Researcher: What surface of the target does this binder cover?

Modeller: A largely hydrophobic patch on the transcription repressor NadR from Clostridiales Family XVII. Incertae Sedis, formed by strands, the loop between them and a neighboring helical stretch. The binder is a helical miniprotein of 77 residues. All structures and outcomes here are computed, and none has been confirmed by experiment.

Researcher: The target sequence is: MSMTGEERRAWLKDHLKGTTPIAGHELSALLGVSRQVIVQDIALLRAEGYPIISTPRGYLFWEKPTGSIRTVVAVKHASSPEVVREELTTMVKSGVTVVNVIVAHPLYGELVGNLNLSTLDDVDRFMQNMQQMGASLLSELTDGVHLHTLEGAPDTIERAKWALAHKGFLLQASS

The starting binder is: NPADKDLRLLFAITYLRFGGDPEEALLQAIAYMREYGGVSLKELKELVRKNYPELADFVDFLDEEELEAAVRYFMNR

Predicted structure:
């Protein structure tokens, strides 16, 4: 009936390789284990070097295309849902993946939330999920200066930076 | 209230971290507040009831031993 932890992690490796993310609560139900066990499994797989990402729809293996780079941008804007959607849409339309959001906290340090938004559908699902969980979740992530890791070809990253600057969202880094 | 804002920010961050699983996200958020903020279990339950009443049942059964286990699980990674 039950799988060993090693068998369960092998199952995860095979099933997270698909094109459809699987939510943590779905994995818990499918594998008959607590959500804490799933979180432990994901952490162990990540520690072994498996590239598991969190998306608004759940967990997925993601092998990064050759030639992509990552850069961090700092942004500031109003935290209304309309402005947050405009920010995220601007970046995704430029051809980048928005990997995460990073918020610095004076007590808790650098807080990193996974986004992995590549398409307009990803943005729509993200906005819907955040608003369903509470109107304040989105505003807390974007209240004040926050950072994003952008991933893509260098020209797509430059397009994203230009577009963000045009809308007045980009904080300019100085050397 | 700074503790309310801290809970909401930590929940939002951990919600994104755990693929949108609200119970796991909440557990990590309160573990952070316990470990780094020194917030008592009683206060954590009150904060959750206030900010996330739909998840209050999840934390109402939590005892000190379970919270300490969560702290060890999330903070030792």
């Amino acid at each position: 009936m039950s799988m060993t932890g090693e068998e369960r992690r092998a199952w995860l490796k095979d099933h997270l390789k698909g094109t459809t993310p699987i939510a943590g609560h779905e994995l818990s139900a499918l594998l008959g284990v607590s959500r804490q066990v799933i979180v432990q499994d994901i952490a162990l797989l990540r520690a072994e070097g498996y590239p598991i990402i969190s998306t608004p729809r759940g967990y997925l293996f993601w092998e990064k295309p050759t030639g992509s780079i990552r850069t961090v941008v700092a942004v500031k804007h109003a935290s209304s849902p309309e402005v947050v959607r405009e920010e995220l849409t601007t970046m995704v339309k430029s051809g980048v993946t928005v990997v995460n959001v990073i918020v610095a906290h004076p007590l808790y340090g650098e807080l990193v939330g996974n986004l992995n938004l590549s398409t307009l559908d990803d943005v729509d699902r993200f906005m819907q999920n955040m608003q369903q969980m509470g109107a304040s979740l989105l505003s807390e992530l974007t209240d004040g200066v926050h950072l994003h890791t952008l991933e893509g070809a260098p020209d797509t990253i430059e397009r994203a930076k230009w577009a963000l600057a045009h809308k007045g969202f980009l904080l300019q880094a100085s050397s | 209230n700074p503790a309310d804002k801290d809970l909401r920010l930590l929940f939002a961050i951990t919600y994104l971290r755990f693929g949108g699983d609200p119970e796991e996200a909440l557990l990590q958020a309160i573990a952070y507040m316990r470990e780094y903020g020194g917030v008592s279990l009683k206060e954590l339950k009150e904060l959750v009831r206030k900010n996330y009443p739909e998840l209050a049942d999840f934390v109402d059964f939590l005892d000190e031993e379970e919270l300490e286990a969560a702290v060890r699980y999330f903070m030792n990674r």

How are the mutants judged?

Modeller: Each is compared with the parent, meaning the best design so far. Mutations are always in the binder, and any residue numbered above 77 belongs to the target.

Researcher: What does Asp6Ile/Ala12Arg do?

Modeller: Predicted binding is far weaker, so the parent stays. In the parent's first helix, Asp6 hydrogen-bonds to the target's His105 and rests against Tyr108, while Ala12 fits against Leu137 and Leu141. The mutant cannot be placed reliably. Isoleucine cannot make that hydrogen bond, and arginine brings bulk and charge to a hydrophobic spot, so either could be responsible.

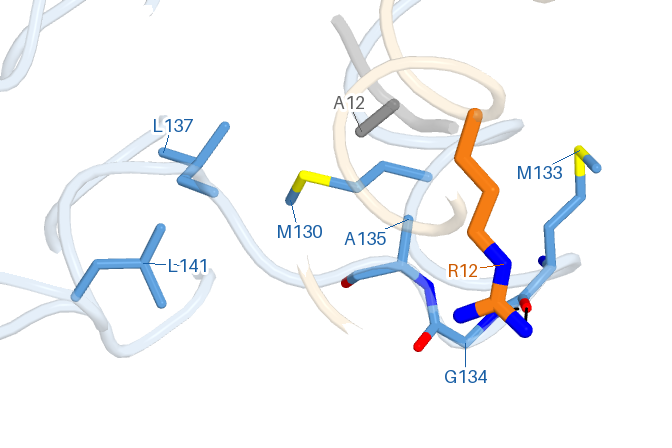
Ala12Arg near the target's Met133, Leu137 and Leu141, with the old side chain gray, the new one orange and target residues blue. Each close-up shows one of several predicted models, with close polar atoms joined by dashes; the text counts only contacts that most of the models share.

Researcher: How about Tyr52Phe?

Modeller: It is favored by the calculation and becomes the parent. This loop tyrosine only grazes the target's Met133, whereas phenylalanine settles against Leu137. Losing the hydroxyl probably suits the ring to these nonpolar neighbors.

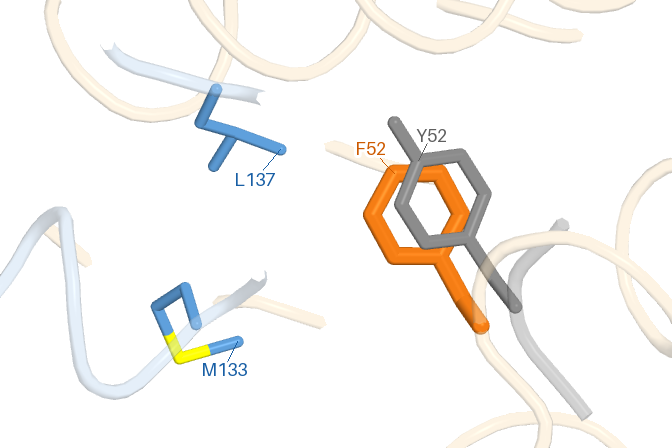
Tyr52Phe with the target's Met133 and Leu137.

Researcher: And Gly20Tyr/Tyr73Phe?

Modeller: Predicted affinity is higher, and both mutations are carried forward. Gly20, in a loop, has no lasting contact, but tyrosine reaches the target's Pro56 and Asn129. The binder's Tyr15 also gains hydrogen bonds to Gln132 and the backbone of Asn129. Position 73, in the fifth helix, has no stable contact in parent or mutant. That points toward Tyr20, although the pair is never separated.

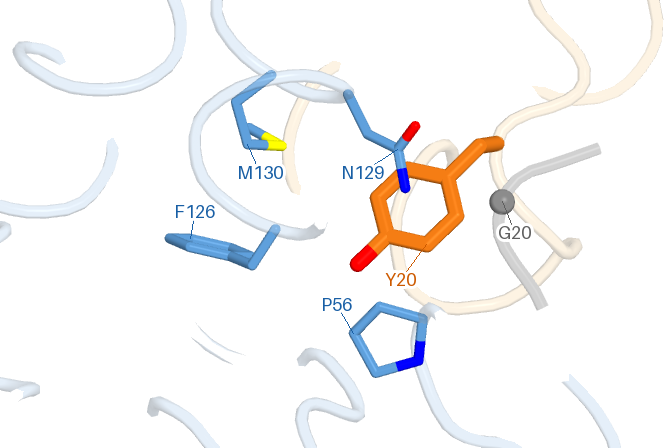
Gly20Tyr with the target's Pro56, Phe126, Asn129 and Met130.

Researcher: What happens with Arg8Tyr/Phe18Asn/Ile30Ala?

Modeller: This mutant outperforms the parent in silico and replaces it. Arg8, in the first helix, forms a salt bridge with the target's Glu140; tyrosine gives that up and lies across Ser136, Leu137 and Glu140. Positions 18 and 30 make no persistent contact before or after. Elsewhere, the binder's Tyr32 gains packing against Tyr108 and Leu111, while Leu9 loses touch with Glu140 and Leu16 with Leu141. Broader aromatic packing may help, but no single mutation can take the credit.

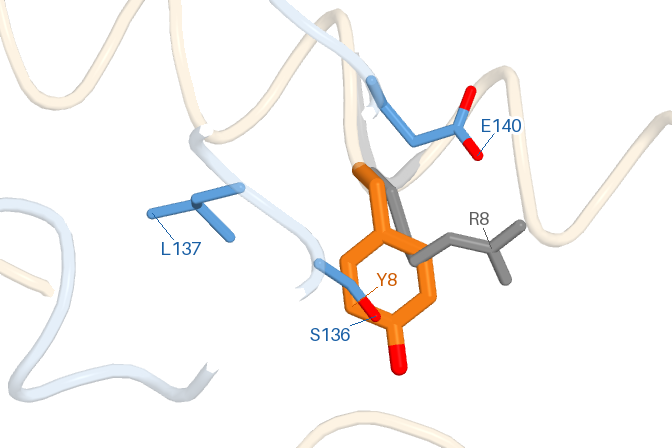
Arg8Tyr with the target's Ser136, Leu137 and Glu140.

Researcher: What about Tyr8Arg/Tyr36Lys/Phe74Tyr?

Modeller: Predicted binding is about the same, and the parent is kept. Arg8 recovers the Glu140 salt bridge at the cost of the ring's wider packing, plausibly an even trade. In the second helix, Lys36 leans on the target's Tyr108 as tyrosine does. Position 74 has no regular partner either way.

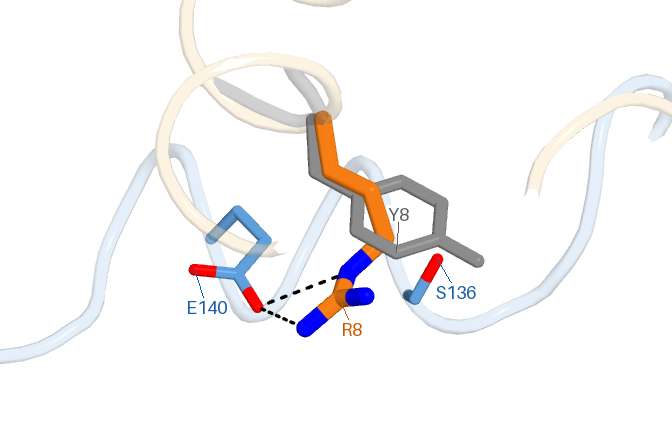
Tyr8Arg with the target's Ser136 and Glu140, the parent overlaid on the mutant's pose.

Researcher: How does Tyr8Arg/Tyr32Arg fare?

Modeller: It is computed to be strongly unfavorable, and no dependable bound arrangement emerges. The parent's Tyr8 covers Ser136, Leu137 and Glu140, and its Tyr32, in the second helix, covers Tyr108 and Leu111. Since the previous mutant tolerates Arg8, the likelier cause is putting a charge in place of Tyr32's ring.

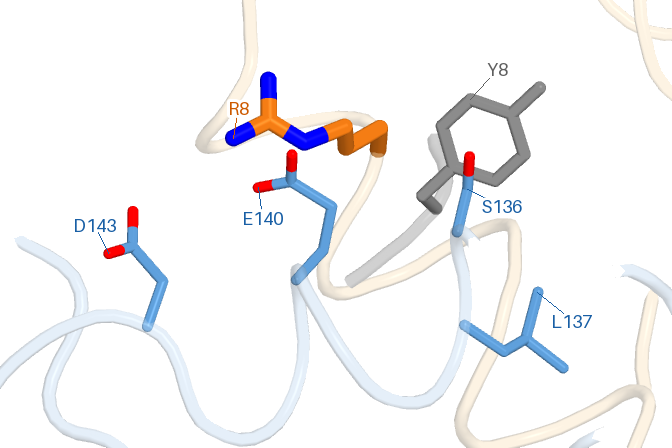
Tyr8Arg overlaid on the parent's pose, with the target's Ser136, Leu137, Glu140 and Asp143.

Researcher: And Glu24Ala?

Modeller: Predicted affinity is essentially unchanged, so it is not adopted. Neither side chain at this second-helix position holds a contact with the target here, although the binder's Leu16 regains Leu141.

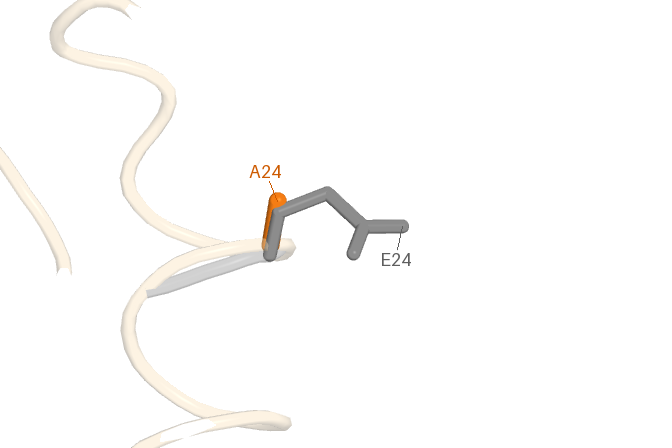
Close-up of Glu24Ala in the binder.

Researcher: What does Asp6Ser do?

Modeller: The calculation strongly disfavors it and finds no convincing placement for the binder. Serine can hydrogen-bond, but it is shorter and uncharged, so it probably cannot reproduce aspartate's hold on the target's His105 and Tyr108.

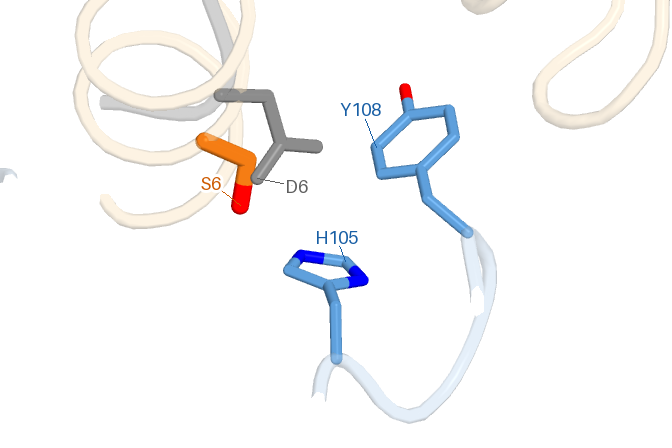
Asp6Ser overlaid on the parent's pose, with the target's His105 and Tyr108.

Researcher: How about Arg17Gln/Tyr36Lys?

Modeller: It performs on a par with the parent in silico and is not kept. Gln17, in the first helix, preserves arginine's hydrogen bond to the backbone of the target's Val112, suggesting that a donor matters more than a charge. Lys36 again meets Tyr108, while the binder's Tyr32 slips off Leu111.

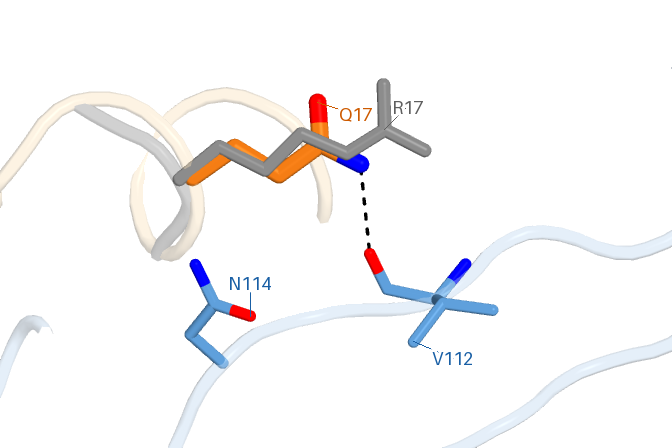
Arg17Gln with the target's Val112 and Asn114, the parent overlaid on the mutant's pose.

Researcher: And Asp6Glu?

Modeller: Predicted binding is much weaker, with no trustworthy model of the complex. Glutamate keeps the charge but adds a methylene. Taken with serine, this suggests that the site beside the target's His105 and Tyr108 needs a carboxylate at just aspartate's reach.

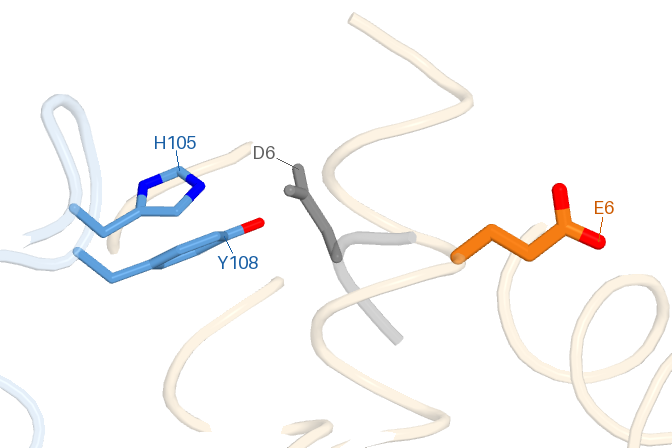
Asp6Glu overlaid on the parent's pose, with the target's His105 and Tyr108.

Researcher: What comes of Arg17Gln/Tyr32Arg/Glu54His?

Modeller: It underperforms badly in silico, and its position on the target is uncertain. In the parent, Arg17 bonds to Val112, Tyr32 lies against Tyr108 and Leu111, and the loop residue Glu54 brushes Met133. Gln17 is tolerated alongside Lys36, whereas both mutants carrying Arg32 fall sharply. Suspicion rests on Arg32, though His54 may contribute.

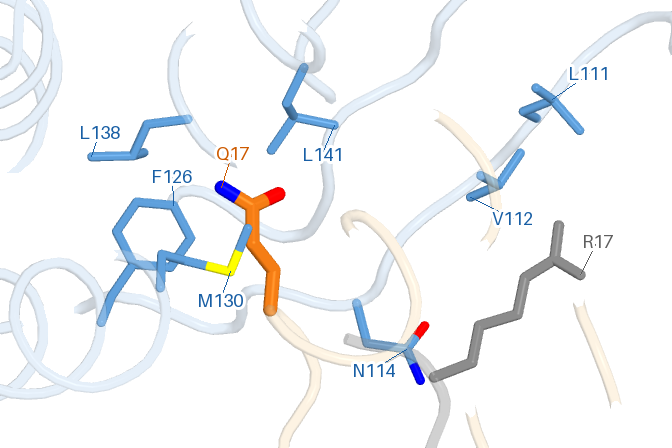
Arg17Gln overlaid on the parent's pose, with target residues including Leu111, Val112 and Asn114.

Researcher: What about Tyr8Arg/Phe11Met?

Modeller: The pair is computed to be roughly neutral, so the parent stands. Arg8 bridges to Glu140 and still touches Ser136, but lacks tyrosine's contact with Leu137. In the same helix, Phe11 presses against the target's Met133 and Leu137, which methionine only skims. Looser hydrophobic contact seems tolerable in this combination.

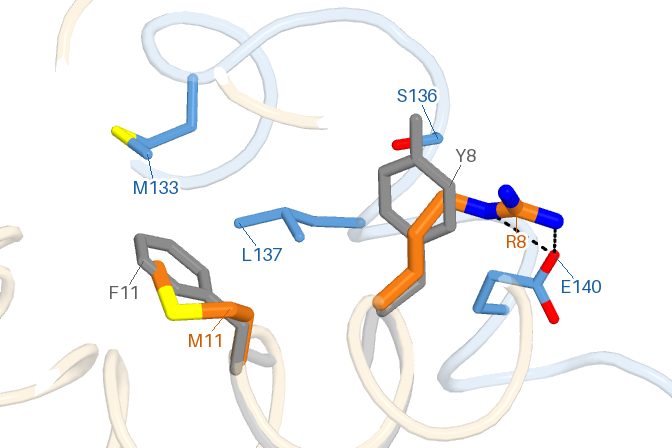
Tyr8Arg/Phe11Met with the target's Met133, Ser136, Leu137 and Glu140, the parent overlaid on the mutant's pose.

Researcher: How does Leu9Tyr fare?

Modeller: Predicted affinity is far lower. Leu9, in the first helix, nestles among the target's Val103, Leu111 and Leu141. Tyrosine loses all three and meets His105 instead, and the binder's Leu10 loses Leu111. The ring is probably too large or polar for that hollow, and new contacts from the second helix do not compensate.

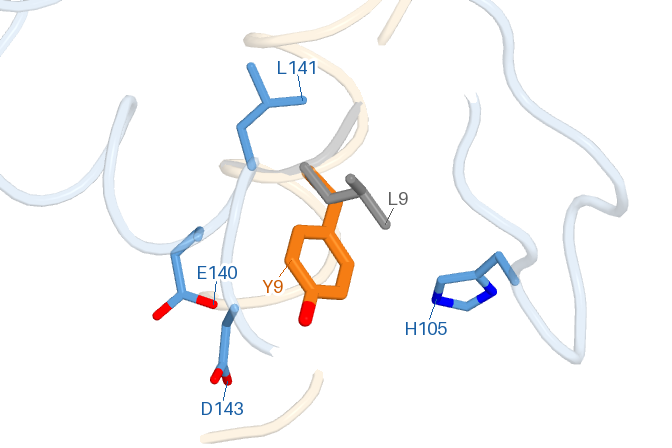
Leu9Tyr with the target's His105, Glu140, Leu141 and Asp143, the parent overlaid on the mutant's pose.

Researcher: And Tyr8Arg/Gly37Ala?

Modeller: The calculation shows no real preference, and the parent remains. Arg8 again exchanges broad packing for the Glu140 salt bridge. Position 37, in the second helix, sits at the fringe of the target's Leu107 and Tyr108 with or without the methyl group.

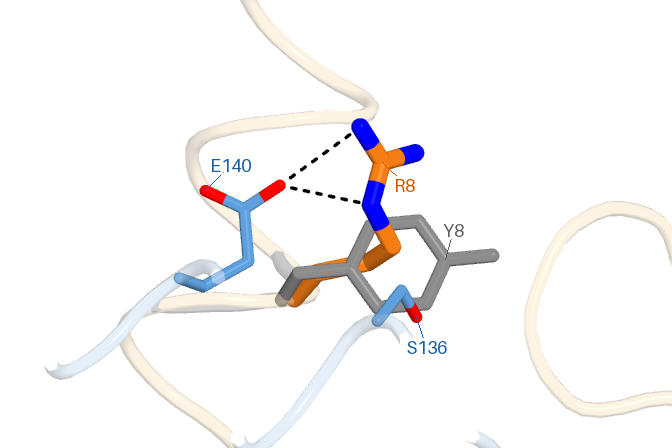
Tyr8Arg with the target's Ser136 and Glu140, the parent overlaid on the mutant's pose.

Researcher: What does Glu54Phe do?

Modeller: It is heavily disfavored by the calculation, leaving the binding mode unresolved. The parent's Glu54 has only a glancing contact with the target's Met133, so the contacts do not explain a loss this large.

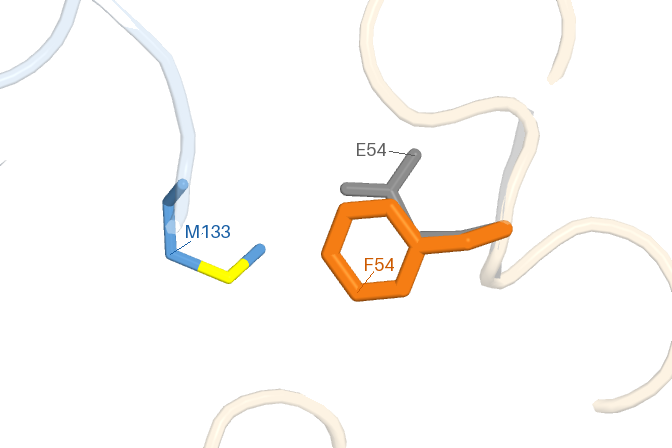
Glu54Phe overlaid on the parent's pose, with the target's Met133.

Researcher: How about Leu9Trp?

Modeller: Predicted binding is far weaker, and the binder has no well-defined docking position. Tryptophan is hydrophobic but much larger than leucine. With tyrosine also disfavored, limited room among the target's Val103, Leu111 and Leu141 is the simplest reading.

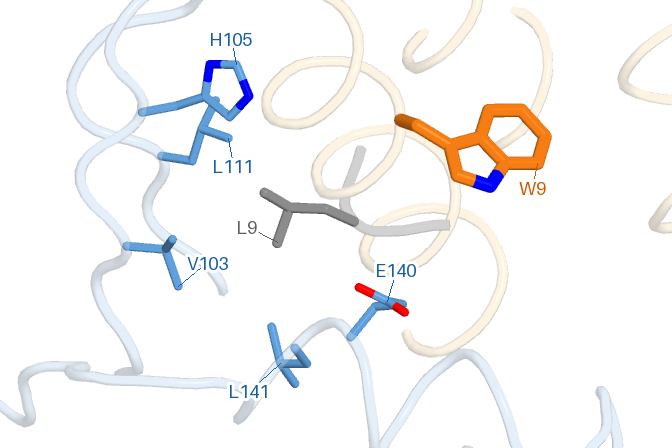
Leu9Trp overlaid on the parent's pose, with target residues including Val103, Leu111 and Leu141.

Researcher: What happens with Tyr8Arg/Glu24Ala?

Modeller: This mutant underperforms in silico by a wide margin. Arg8 replaces tyrosine's packing with a hydrogen bond to Ser136 and forms no Glu140 salt bridge, while position 24 still has no steady partner. The binder also loses packing between Lys5 and Glu140, Leu9 and Val103, and Phe11 and Leu137, though Ile13 gains Leu138. The first helix seems to shift, but why is unclear, since each mutation is tolerated in other mutants.

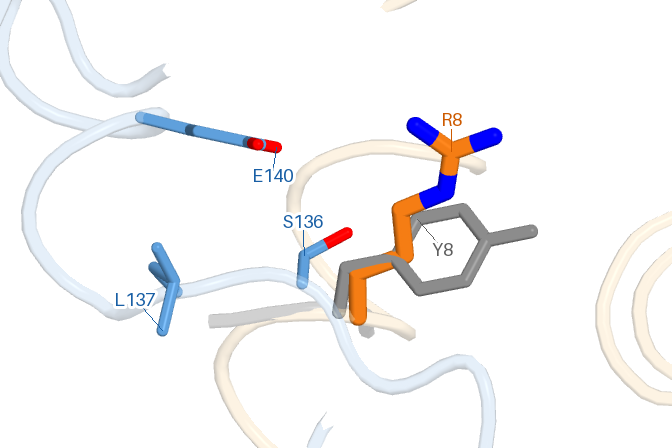
Tyr8Arg with the target's Ser136, Leu137 and Glu140.

Researcher: And Lys5Tyr/Arg17Asp/Tyr20Leu?

Modeller: Predicted affinity is much lower, and no reliable complex results. In the parent, Lys5 in the first helix forms a salt bridge with Glu140, Arg17 bonds to the Val112 backbone, and Tyr20 rests on Asn129. The mutations remove a positive charge, a hydrogen-bond donor and a ring, respectively, and any of these losses could matter.

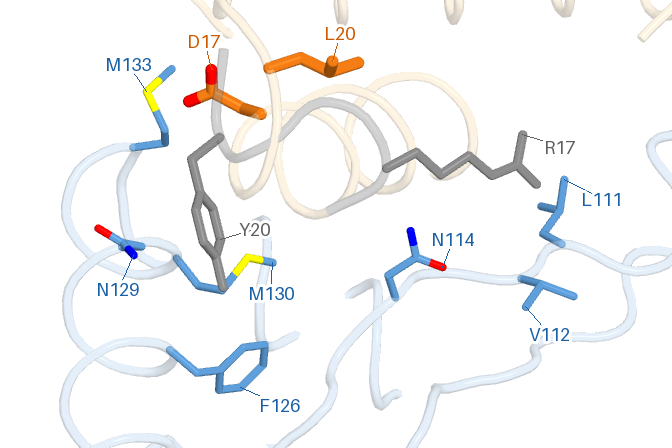
Tyr20Leu/Arg17Asp overlaid on the parent's pose, with target residues including Val112, Asn114, Phe126 and Asn129.

Researcher: Which design comes out best overall?

Modeller: The one carrying Arg8Tyr/Phe18Asn/Gly20Tyr/Ile30Ala/Tyr52Phe/Tyr73Phe. Its predicted binding is far stronger than the starting binder's, and its interface is modelled with confidence.

Its sequence is: NPADKDLYLLFAITYLRNGYDPEEALLQAAAYMREYGGVSLKELKELVRKNFPELADFVDFLDEEELEAAVRFFMNR

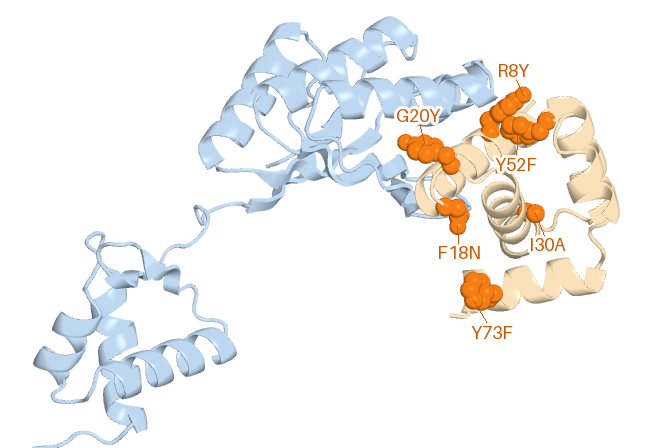
The final complex, with the target pale blue, the binder pale orange and side chains that differ from the start as orange spheres.

Researcher: So what does this target want from a binder?

Modeller: The predictions favor a first helix with a closely fitted hydrophobic face. The binder's Leu9, Leu10, Phe11, Ala12, Ile13 and Leu16 cover the target from Val103 and Leu111 across to Met130, Leu137 and Leu141. Polar contacts border that face: aspartate at 6 for His105, lysine at 5 for Glu140, Tyr15 for Asn129 and Gln132, and a donor such as arginine or glutamine at 17 for the Val112 backbone.

Around this core, the favored design has tyrosines at 8, 20 and 32, and phenylalanine at 52, which ends up against Met133. Of those, only Phe52 has its benefit isolated. Position 36 accepts lysine as well as tyrosine, and arginine at 8 is tolerated in the mutants that show its salt bridge.

The predictions argue against shortening or lengthening Asp6, placing large rings at 9 or putting phenylalanine at 54. Less certainly, because those mutations never appear alone, they also warn against arginine at 12 or 32, where the binder faces hydrophobic side chains.